The target, thrombopoietin from a percomorph fish: MATLQSSPLCGPPGLLLLLIGVITSHLPEVQAAPIDFWCNSPDRKMMANMIDGLKDGMAGCVGPDTLSSPVQLPNVGLSMAEWANKTIQQKHSEVIGALKMFQDGVQGARDQTTVQCQTQMLERLRQSIANYLVIINRLQIQNDTGTPSHSAVQGSSHTSLNKVLDQFRLLLKGKLEYFAIDLQESNFRICKVEHGTT
The first parent, an 87-residue minibinder: MKRFRFSARVKDDDGDEVDYEVDVVLDDGGEYIIIRAKVNGKPALMIKPVEEFTPEEILEKAIIFFELLPEVAARILAAIRRLYRLR

A model of the two together, with the target as the first chain:
Amino acid sequence: MATLQSSPLCGPPGLLLLLIGVITSHLPEVQAAPIDFWCNSPDRKMMANMIDGLKDGMAGCVGPDTLSSPVQLPNVGLSMAEWANKTIQQKHSEVIGALKMFQDGVQGARDQTTVQCQTQMLERLRQSIANYLVIINRLQIQNDTGTPSHSAVQGSSHTSLNKVLDQFRLLLKGKLEYFAIDLQESNFRICKVEHGTT
Amino acid sequence: MKRFRFSARVKDDDGDEVDYEVDVVLDDGGEYIIIRAKVNGKPALMIKPVEEFTPEEILEKAIIFFELLPEVAARILAAIRRLYRLR
């Protein structure tokens, strides 16, 4: 029934952009949605694997690996006992805080580097962090009234460009991945698969 | 949701072919430009808020992020500009 469109093609001869829009706006479902990050583990892996490419690129740069001033990065370790005691709202806030601390730390590293190869890898890392921030900020997780919005994310000092990339990869494999798993298990209707929850 | 999708096979400066599959999307709320691209089969994704970036600024970032060749960059810019007009 692709020809069932009773749109006003027979109306005014608006052959301009309306016809082009009709042709280009056929109804393919955007399969997996443009960002099916939370429900599609392959999409998460795809984005994380880009970091491995940046790490390889950074290792190939001719230049000092050591920063003249340390940058602060979030602690990427995950205690399952502590994690299990947090609400989904607390986990959401913690991951956002960690990503923001990485954003600032990578900016600090970028401000110190003058080698073009290293600067380009850091800019690509900055864009990757920005992607994750958009993805996580689009979640509609309702905050409890009176819940502190201040993130208590603790950081540690780092002076190695390659370690910056390693730590970001660990954030993705740890806190971000477990947050994604918890979203699916918390009965939020984030995923469009209509499975019964057990 | 509005989108422009294209494929291209272009030669780099060394004469090697590079395959691009590109999908430039304006999200349902009209708030974000999303660029999904496979470059020689390797997928990547870039998201930019419309209210903070012009099409030219988005392209500038995309060139670095996806390592775009000029022909592909021009097509992406045209797609972003059309999506900005449609919101």

Thrombopoietin is the hormone that drives platelet production. The site combines greasy helix residues (L17, L18, I20, F37, M46, M47, M50, V134, I135) with charged and polar ones (D43, E123, R124, R126, Q127, N131, R138), beside a loop from T24 to A33. The binder meets it with strands 3 and 4, a helix and nearby loops. Every structure and outcome here is computed by a prediction model; no assay has measured any of them.

Each problem changes the parent, meaning the best design so far. A variant predicted to be better becomes the next parent.

## Variant 1: P43T + I47F

Problem. Both mutations are on the binder's strand 4. P43 packs against the target's M46. I47 packs on the target's I35 and I135, and its backbone hydrogen-bonds to N131. Is there any binding benefit from swapping in threonine and phenylalanine?

Solution. None is predicted; the pair is a liability, and the parent stays. The model finds no dependable placement, so there are no new contacts to read. Phenylalanine may be too bulky beside I35 and I135, but the two mutations are not separated.

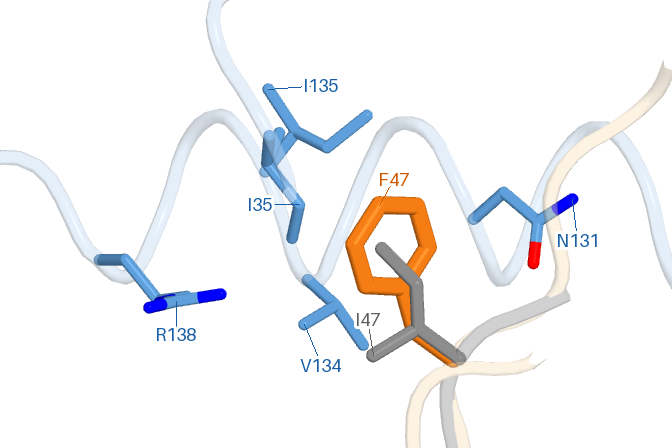
I47F in orange over the old isoleucine in gray, laid onto the parent's pose, with the target's I35, N131, V134, I135 and R138 in blue. These views use one predicted model apiece and draw its polar contacts as dashes; some don't hold up in repeat predictions, and the text doesn't count them.

## Variant 2: I47L

Problem. The same I47 becomes leucine, a side chain of equal size and equal greasiness but different branching. Does I47L weaken the interaction between binder and target?

Solution. Yes, the model expects a weaker interaction, and the parent is kept. The variant's pose is too uncertain to compare contacts. Size and polarity cannot explain the loss, since they hardly change; shape is the remaining difference.

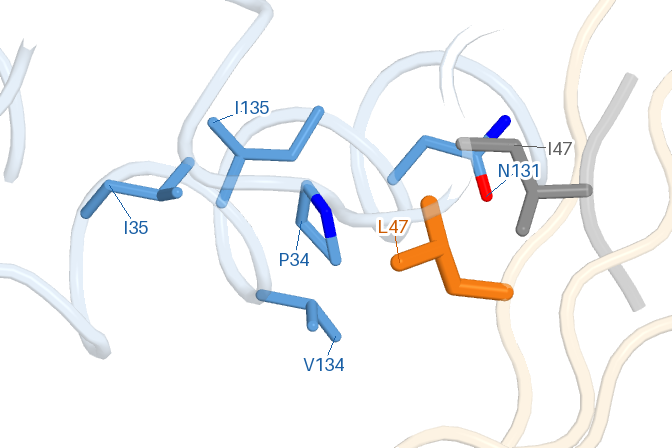
I47L beside the target's P34, I35, N131, V134 and I135.

## Variant 3: Y32Q

Problem. Y32, on strand 3, packs on the target's V134 and R138. Glutamine is polar and has no ring. If it isn't too much trouble, could you say whether Y32Q is likely to hurt the interaction?

Solution. Yes, it likely hurts it, and by a large margin in the prediction. The parent stands. No trustworthy pose emerges, but the probable reason is the loss of a broad aromatic surface against V134 and R138.

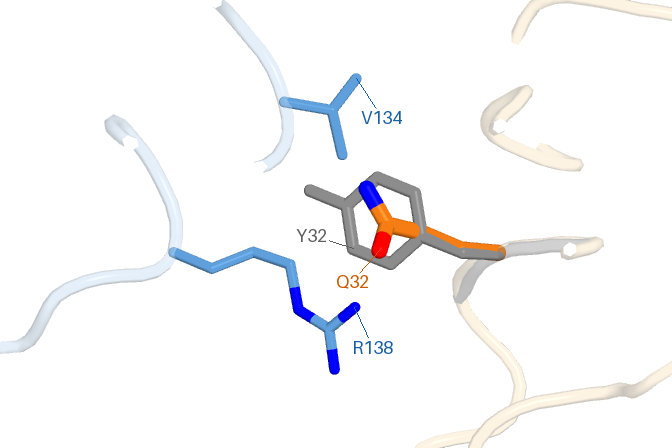
Y32Q, laid onto the parent's pose, with the target's V134 and R138.

## Variant 4: I47T + E67A

Problem. Threonine at 47 is smaller and more polar than isoleucine. E67, in a loop after the helix, packs on the target's R124 and forms a salt bridge with it; alanine can do little of either. Had this pair been chosen, would the binder hold the target more firmly?

Solution. No, far less firmly, according to the model, so the parent is unchanged. The new interface cannot be read with confidence. Lost greasy contact at 47 and lost charge pairing at 67 are both plausible causes, and this variant cannot divide the blame.

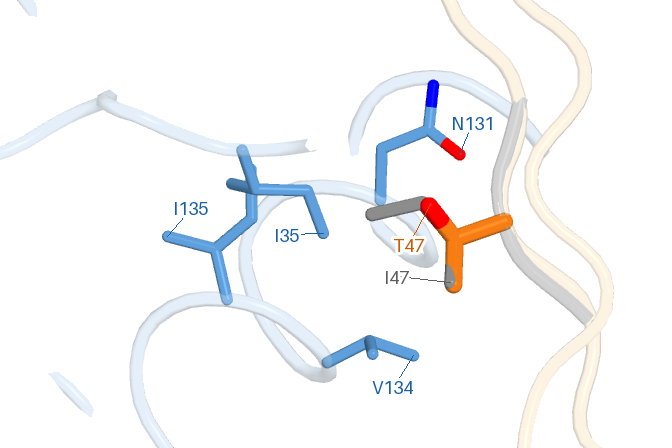
I47T, laid onto the parent's pose, near the target's I35, N131, V134 and I135.

## Variant 5: L45I + K61L

Problem. L45, on strand 4, packs on the target's M47, and its backbone hydrogen-bonds to N131. K61, on the helix, forms a salt bridge with the target's E123 but sits near the like-charged R126. Any binding benefit from L45I + K61L?

Solution. No benefit; a predicted liability, and the parent remains. The variant's placement is unsettled. Leucine at 61 cannot pair with E123, which may matter, though the change at 45 came with it.

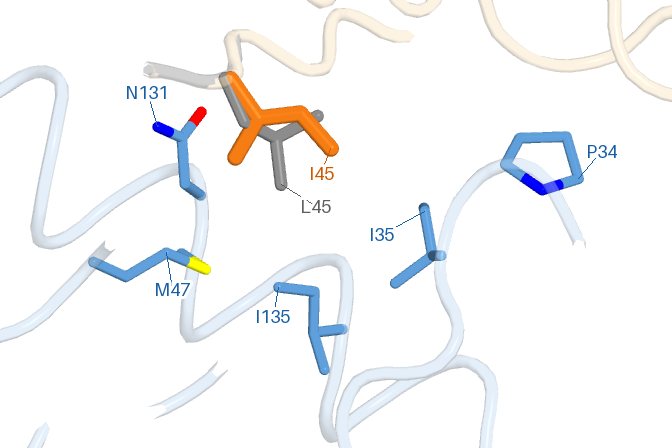
L45I, laid onto the parent's pose, with the target's P34, I35, M47, N131 and I135.

## Variant 6: R36S + L45K + F65W

Problem. R36, on strand 3, packs on the target's P34 and forms a salt bridge with D43. L45 packs on M47. F65, on the helix, packs on M50, R124 and Q127. Do serine, lysine and tryptophan in these places weaken the interaction?

Solution. Yes, the predicted weakening is large, and the parent holds its place. No firm pose is available. Removing R36's charge and putting a charge at greasy position 45 both look costly, but nothing here isolates either, or the larger ring at 65.

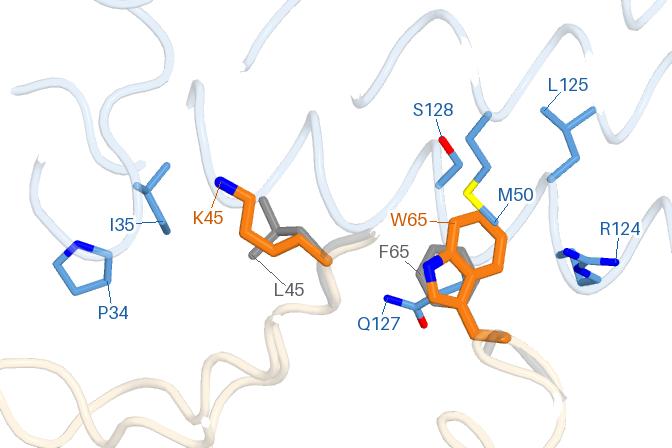
F65W and L45K, laid onto the parent's pose, with the target's P34, I35, M50, R124, L125, Q127 and S128.

## Variant 7: I47V

Problem. Valine keeps the branched, greasy character of I47 but is one carbon shorter. I47 still packs on the target's I35 and I135. Would you kindly say whether I47V is likely to hurt the interaction?

Solution. Yes, it is predicted to hurt, and the parent continues. The model does not commit to a pose. A little lost contact with I35 and I135 is the simplest inference.

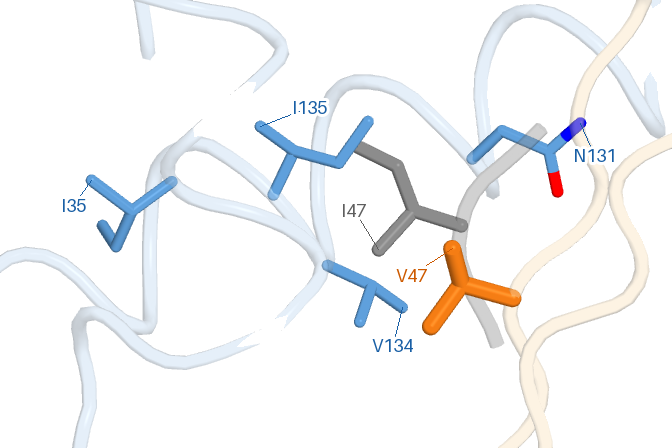
I47V with the target's I35, N131, V134 and I135.

## Variant 8: M46L + I47L

Problem. M46, on strand 4, packs on the target's Q127; its neighbor I47 packs on I35 and I135. Both become leucine. Had the designers chosen this pair, would the binder hold on more firmly?

Solution. No, less firmly by the model's estimate, and the parent is retained. The contacts cannot be resolved. I47L already fares worse alone in this parent, so it may account for the result; the share of M46L is unknown.

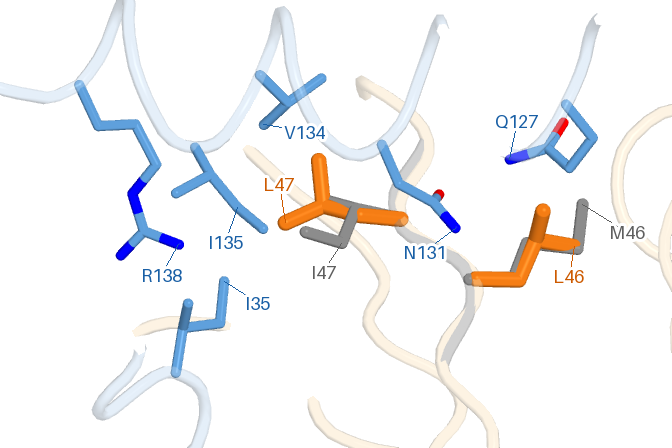
I47L and M46L, laid onto the parent's pose, with the target's I35, Q127, N131, V134, I135 and R138.

## Variant 9: K61D

Problem. K61 pairs with the target's E123 and lies near R126. Aspartate reverses the charge. Any binding benefit from K61D?

Solution. Yes, a predicted benefit, and K61D becomes the parent. D61 now forms a salt bridge with R126 and sits near the like-charged E123. The pose shifts: the binder's K48 comes close to R126, and R36 no longer packs on P34. One attraction and one repulsion replace another such pair, so the contacts do not fully explain the gain.

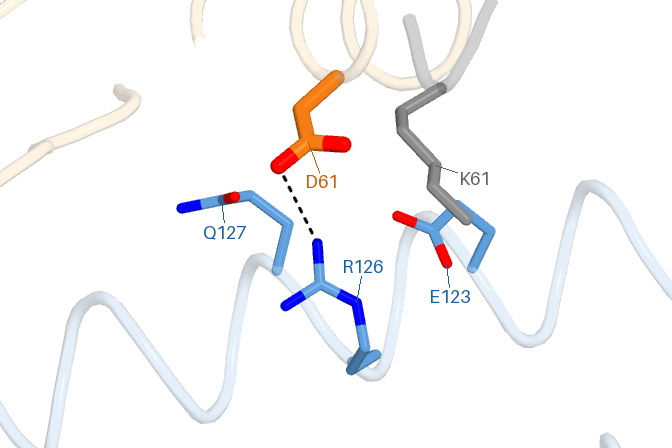
K61D near the target's E123, R126 and Q127.

## Variant 10: D27Y + L45S

Problem. D27, in a loop, forms a salt bridge with the target's R138. L45 packs on M47. Does replacing them with tyrosine and serine weaken the interaction?

Solution. Yes, a large weakening is predicted, and the K61D parent stays. The pose is not reliable enough to inspect. A lost charge at 27 and a small polar side chain at 45 could each contribute.

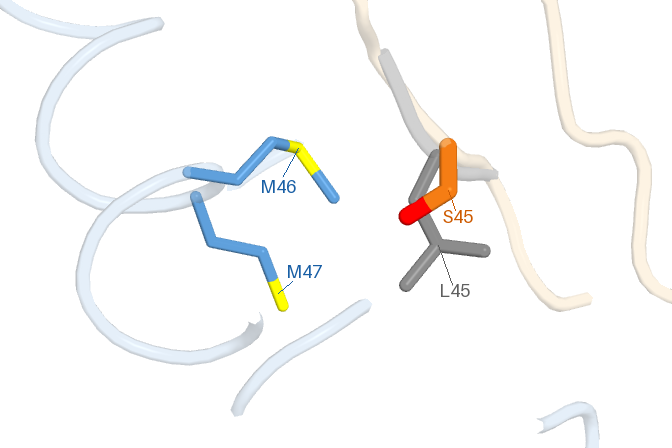
L45S, laid onto the parent's pose, with the target's M46 and M47.

## Variant 11: Y32W + I47A

Problem. Y32 packs on the target's V134 and R138. In this parent, I47 packs on V134 and I135. Tryptophan enlarges the first ring; alanine trims the second side chain. Is the pair likely to hurt the interaction, if you don't mind judging?

Solution. Yes, it likely hurts it badly, and the parent is untouched. No clear interface is modelled. Alanine's small surface is a likely contributor, while the effect of Y32W alone stays open.

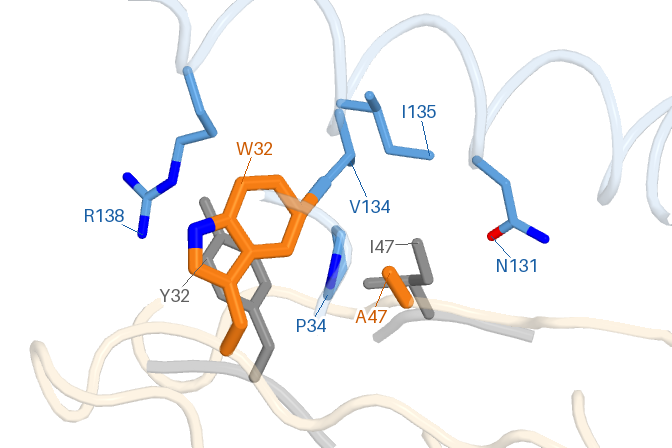
I47A and Y32W with the target's P34, N131, V134, I135 and R138.

## Variant 12: F6S + M46F + F65S

Problem. F6, on strand 1, has no steady contact with the target. M46 packs on Q127, and F65 on M50, R124 and Q127. Had all three mutations been made, would the binder hold more firmly?

Solution. No, much less firmly in the prediction; the parent remains. The variant has no well-defined pose. Serine at 65 gives up an aromatic ring against the target, a plausible cause, but the other two changes cannot be excluded.

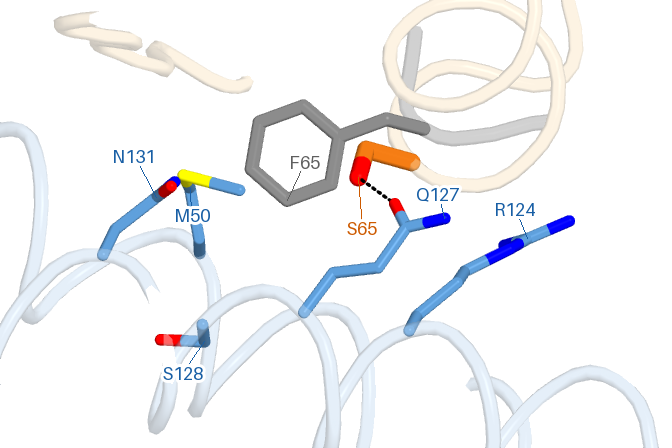
F65S with the target's M50, R124, Q127, S128 and N131.

## Variant 13: P43G

Problem. P43 packs on the target's M46. Glycine has no side chain to do so. Any binding benefit from P43G?

Solution. Yes, a benefit is predicted, and P43G joins K61D in the parent. G43 only grazes M46 and M50, but the pose shifts: Y32 gains P34, I34 gains A33 and L45 gains F37, while D27 loses its salt bridge with R138. Glycine's small size may permit the closer packing elsewhere.

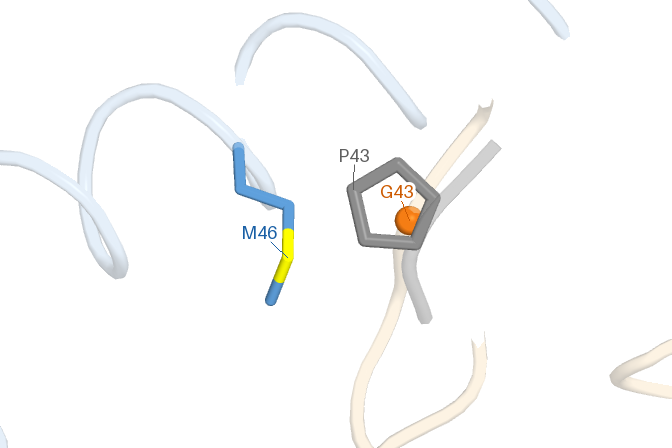
P43G beside the target's M46.

## Variant 14: A44S

Problem. A44, on strand 4, lightly touches the target's M46, M47 and M50. Serine adds a hydroxyl. Does A44S weaken the interaction?

Solution. No, the predicted interaction is essentially unaffected, and the parent is kept. S44 still brushes M46 and M50. I47 gains packing on I35 and N131, but E31 loses its salt bridge with R138, Y32 loses P34 and I34 loses A33. These gains and losses may roughly cancel.

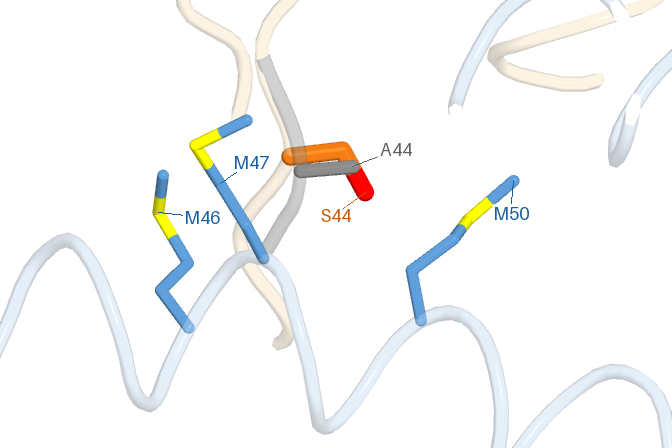
A44S with the target's M46, M47 and M50.

## Variant 15: M46L

Problem. M46 packs on the target's Q127. Leucine is also greasy, but shorter. Might I ask whether M46L, now alone, is likely to hurt the interaction?

Solution. No, it probably stays about the same, so the parent stays too. L46 touches Q127 and N131 only lightly. I47 gains P34 and D61 gains Q127, while L45 loses D43 and M46, and K48 loses its hydrogen bond to Q127. Again, mixed changes fit a level result.

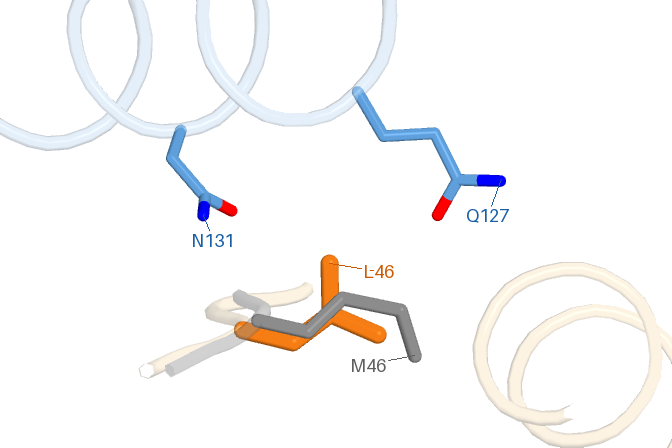
M46L with the target's Q127 and N131.

## Variant 16: D23N + E67Q

Problem. D23, on strand 2, has no steady target contact. E67 packs on the target's R124 and forms a salt bridge with it. Both acids become their neutral amides. Had this pair been chosen, would the binder hold more firmly?

Solution. Yes, more firmly, the model predicts, and both mutations enter the parent. N23 still lacks a steady contact; Q67 keeps the packing on R124 but not the salt bridge. The contacts do not explain the gain, nor show which mutation brings it.

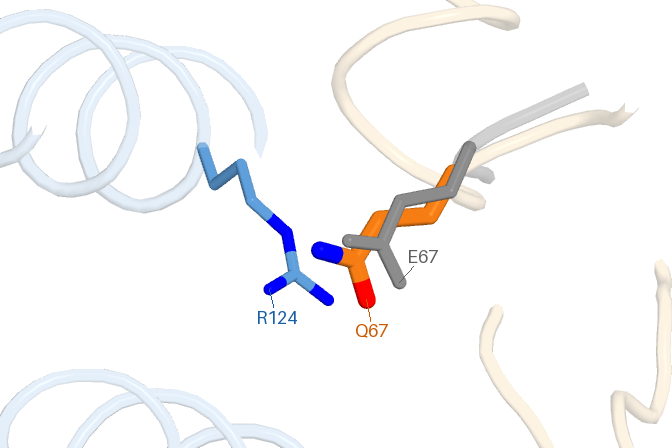
E67Q beside the target's R124.

## Variant 17: L45Y

Problem. L45 now packs on the target's F37, M46 and M47, with its backbone hydrogen-bonded to N131. Any binding benefit from a tyrosine here?

Solution. None; it is a predicted liability, and the parent stays. Y45 keeps M46, M47 and the backbone bond but loses F37. D27 regains its salt bridge with R138 and I64 packs on R124, yet Y32 loses P34. The bulkier, more polar side chain probably suits this greasy spot less well.

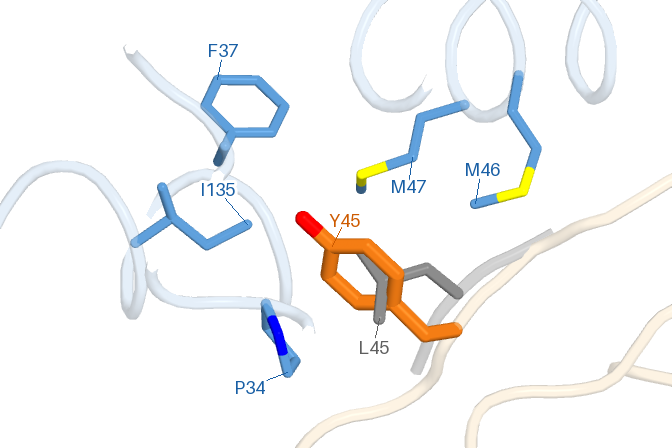
L45Y with the target's P34, F37, M46, M47 and I135.

## Variant 18: R3Y + I47L + F65Y

Problem. R3, on strand 1, packs on the target's E29 and forms a salt bridge with it. I47 packs on V134 and I135. F65 packs on M50, R124, Q127 and S128. Do tyrosine, leucine and tyrosine weaken the interaction?

Solution. No, the interaction is predicted to tighten, and all three mutations are carried forward. Y3 barely meets T24 and S25, and the E29 salt bridge is gone. L47 adds packing on P34 and N131. Y65 keeps F65's contacts and adds a hydrogen bond to N131, which its hydroxyl makes possible. That may help, but the three effects are not separated.

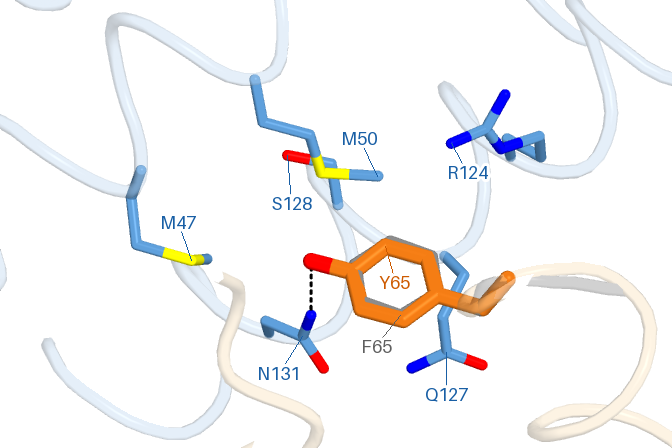
F65Y, with the old binder laid onto the new pose, near the target's M47, M50, R124, Q127, S128 and N131.

## The best design and its lessons

This last variant is the overall best, predicted to be far better than the starting design: MKYFRFSARVKDDDGDEVDYEVNVVLDDGGEYIIIRAKVNGKGALMLKPVEEFTPEEILEDAIIYFQLLPEVAARILAAIRRLYRLR

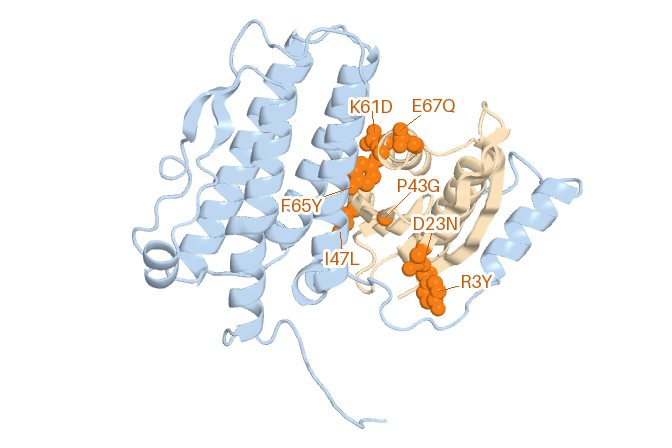
The whole final complex, with the target pale blue, the binder pale orange and the side chains that differ from the start as orange spheres.

What does this target want from a binder? The predictions favor a greasy strand 4. Position 45 does best as leucine, packing on M46 and M47; every replacement tried there ranks worse, though only tyrosine was tested alone. Position 47 needs a greasy side chain of full size. Valine loses alone, and threonine and alanine lose in company. Leucine loses in the first parent but belongs to the final winning trio, so its value seems to depend on its surroundings. Position 46 tolerates methionine or leucine, and position 43 favors glycine over proline.

An aromatic ring suits position 32, against V134 and R138; glutamine there is predicted to be very costly. An aromatic also seems right at 65, where tyrosine can reach N131, although its own contribution is unproven. At 61, near both E123 and R126, aspartate is favored over lysine. At 67, glutamine can keep the packing on R124 without a charge.

What to avoid, on these predictions, is a polar or shortened side chain in the greasy strand positions, and the loss of the ring at 32. Salt bridges deserve a case-by-case view: some disappear in variants that improve.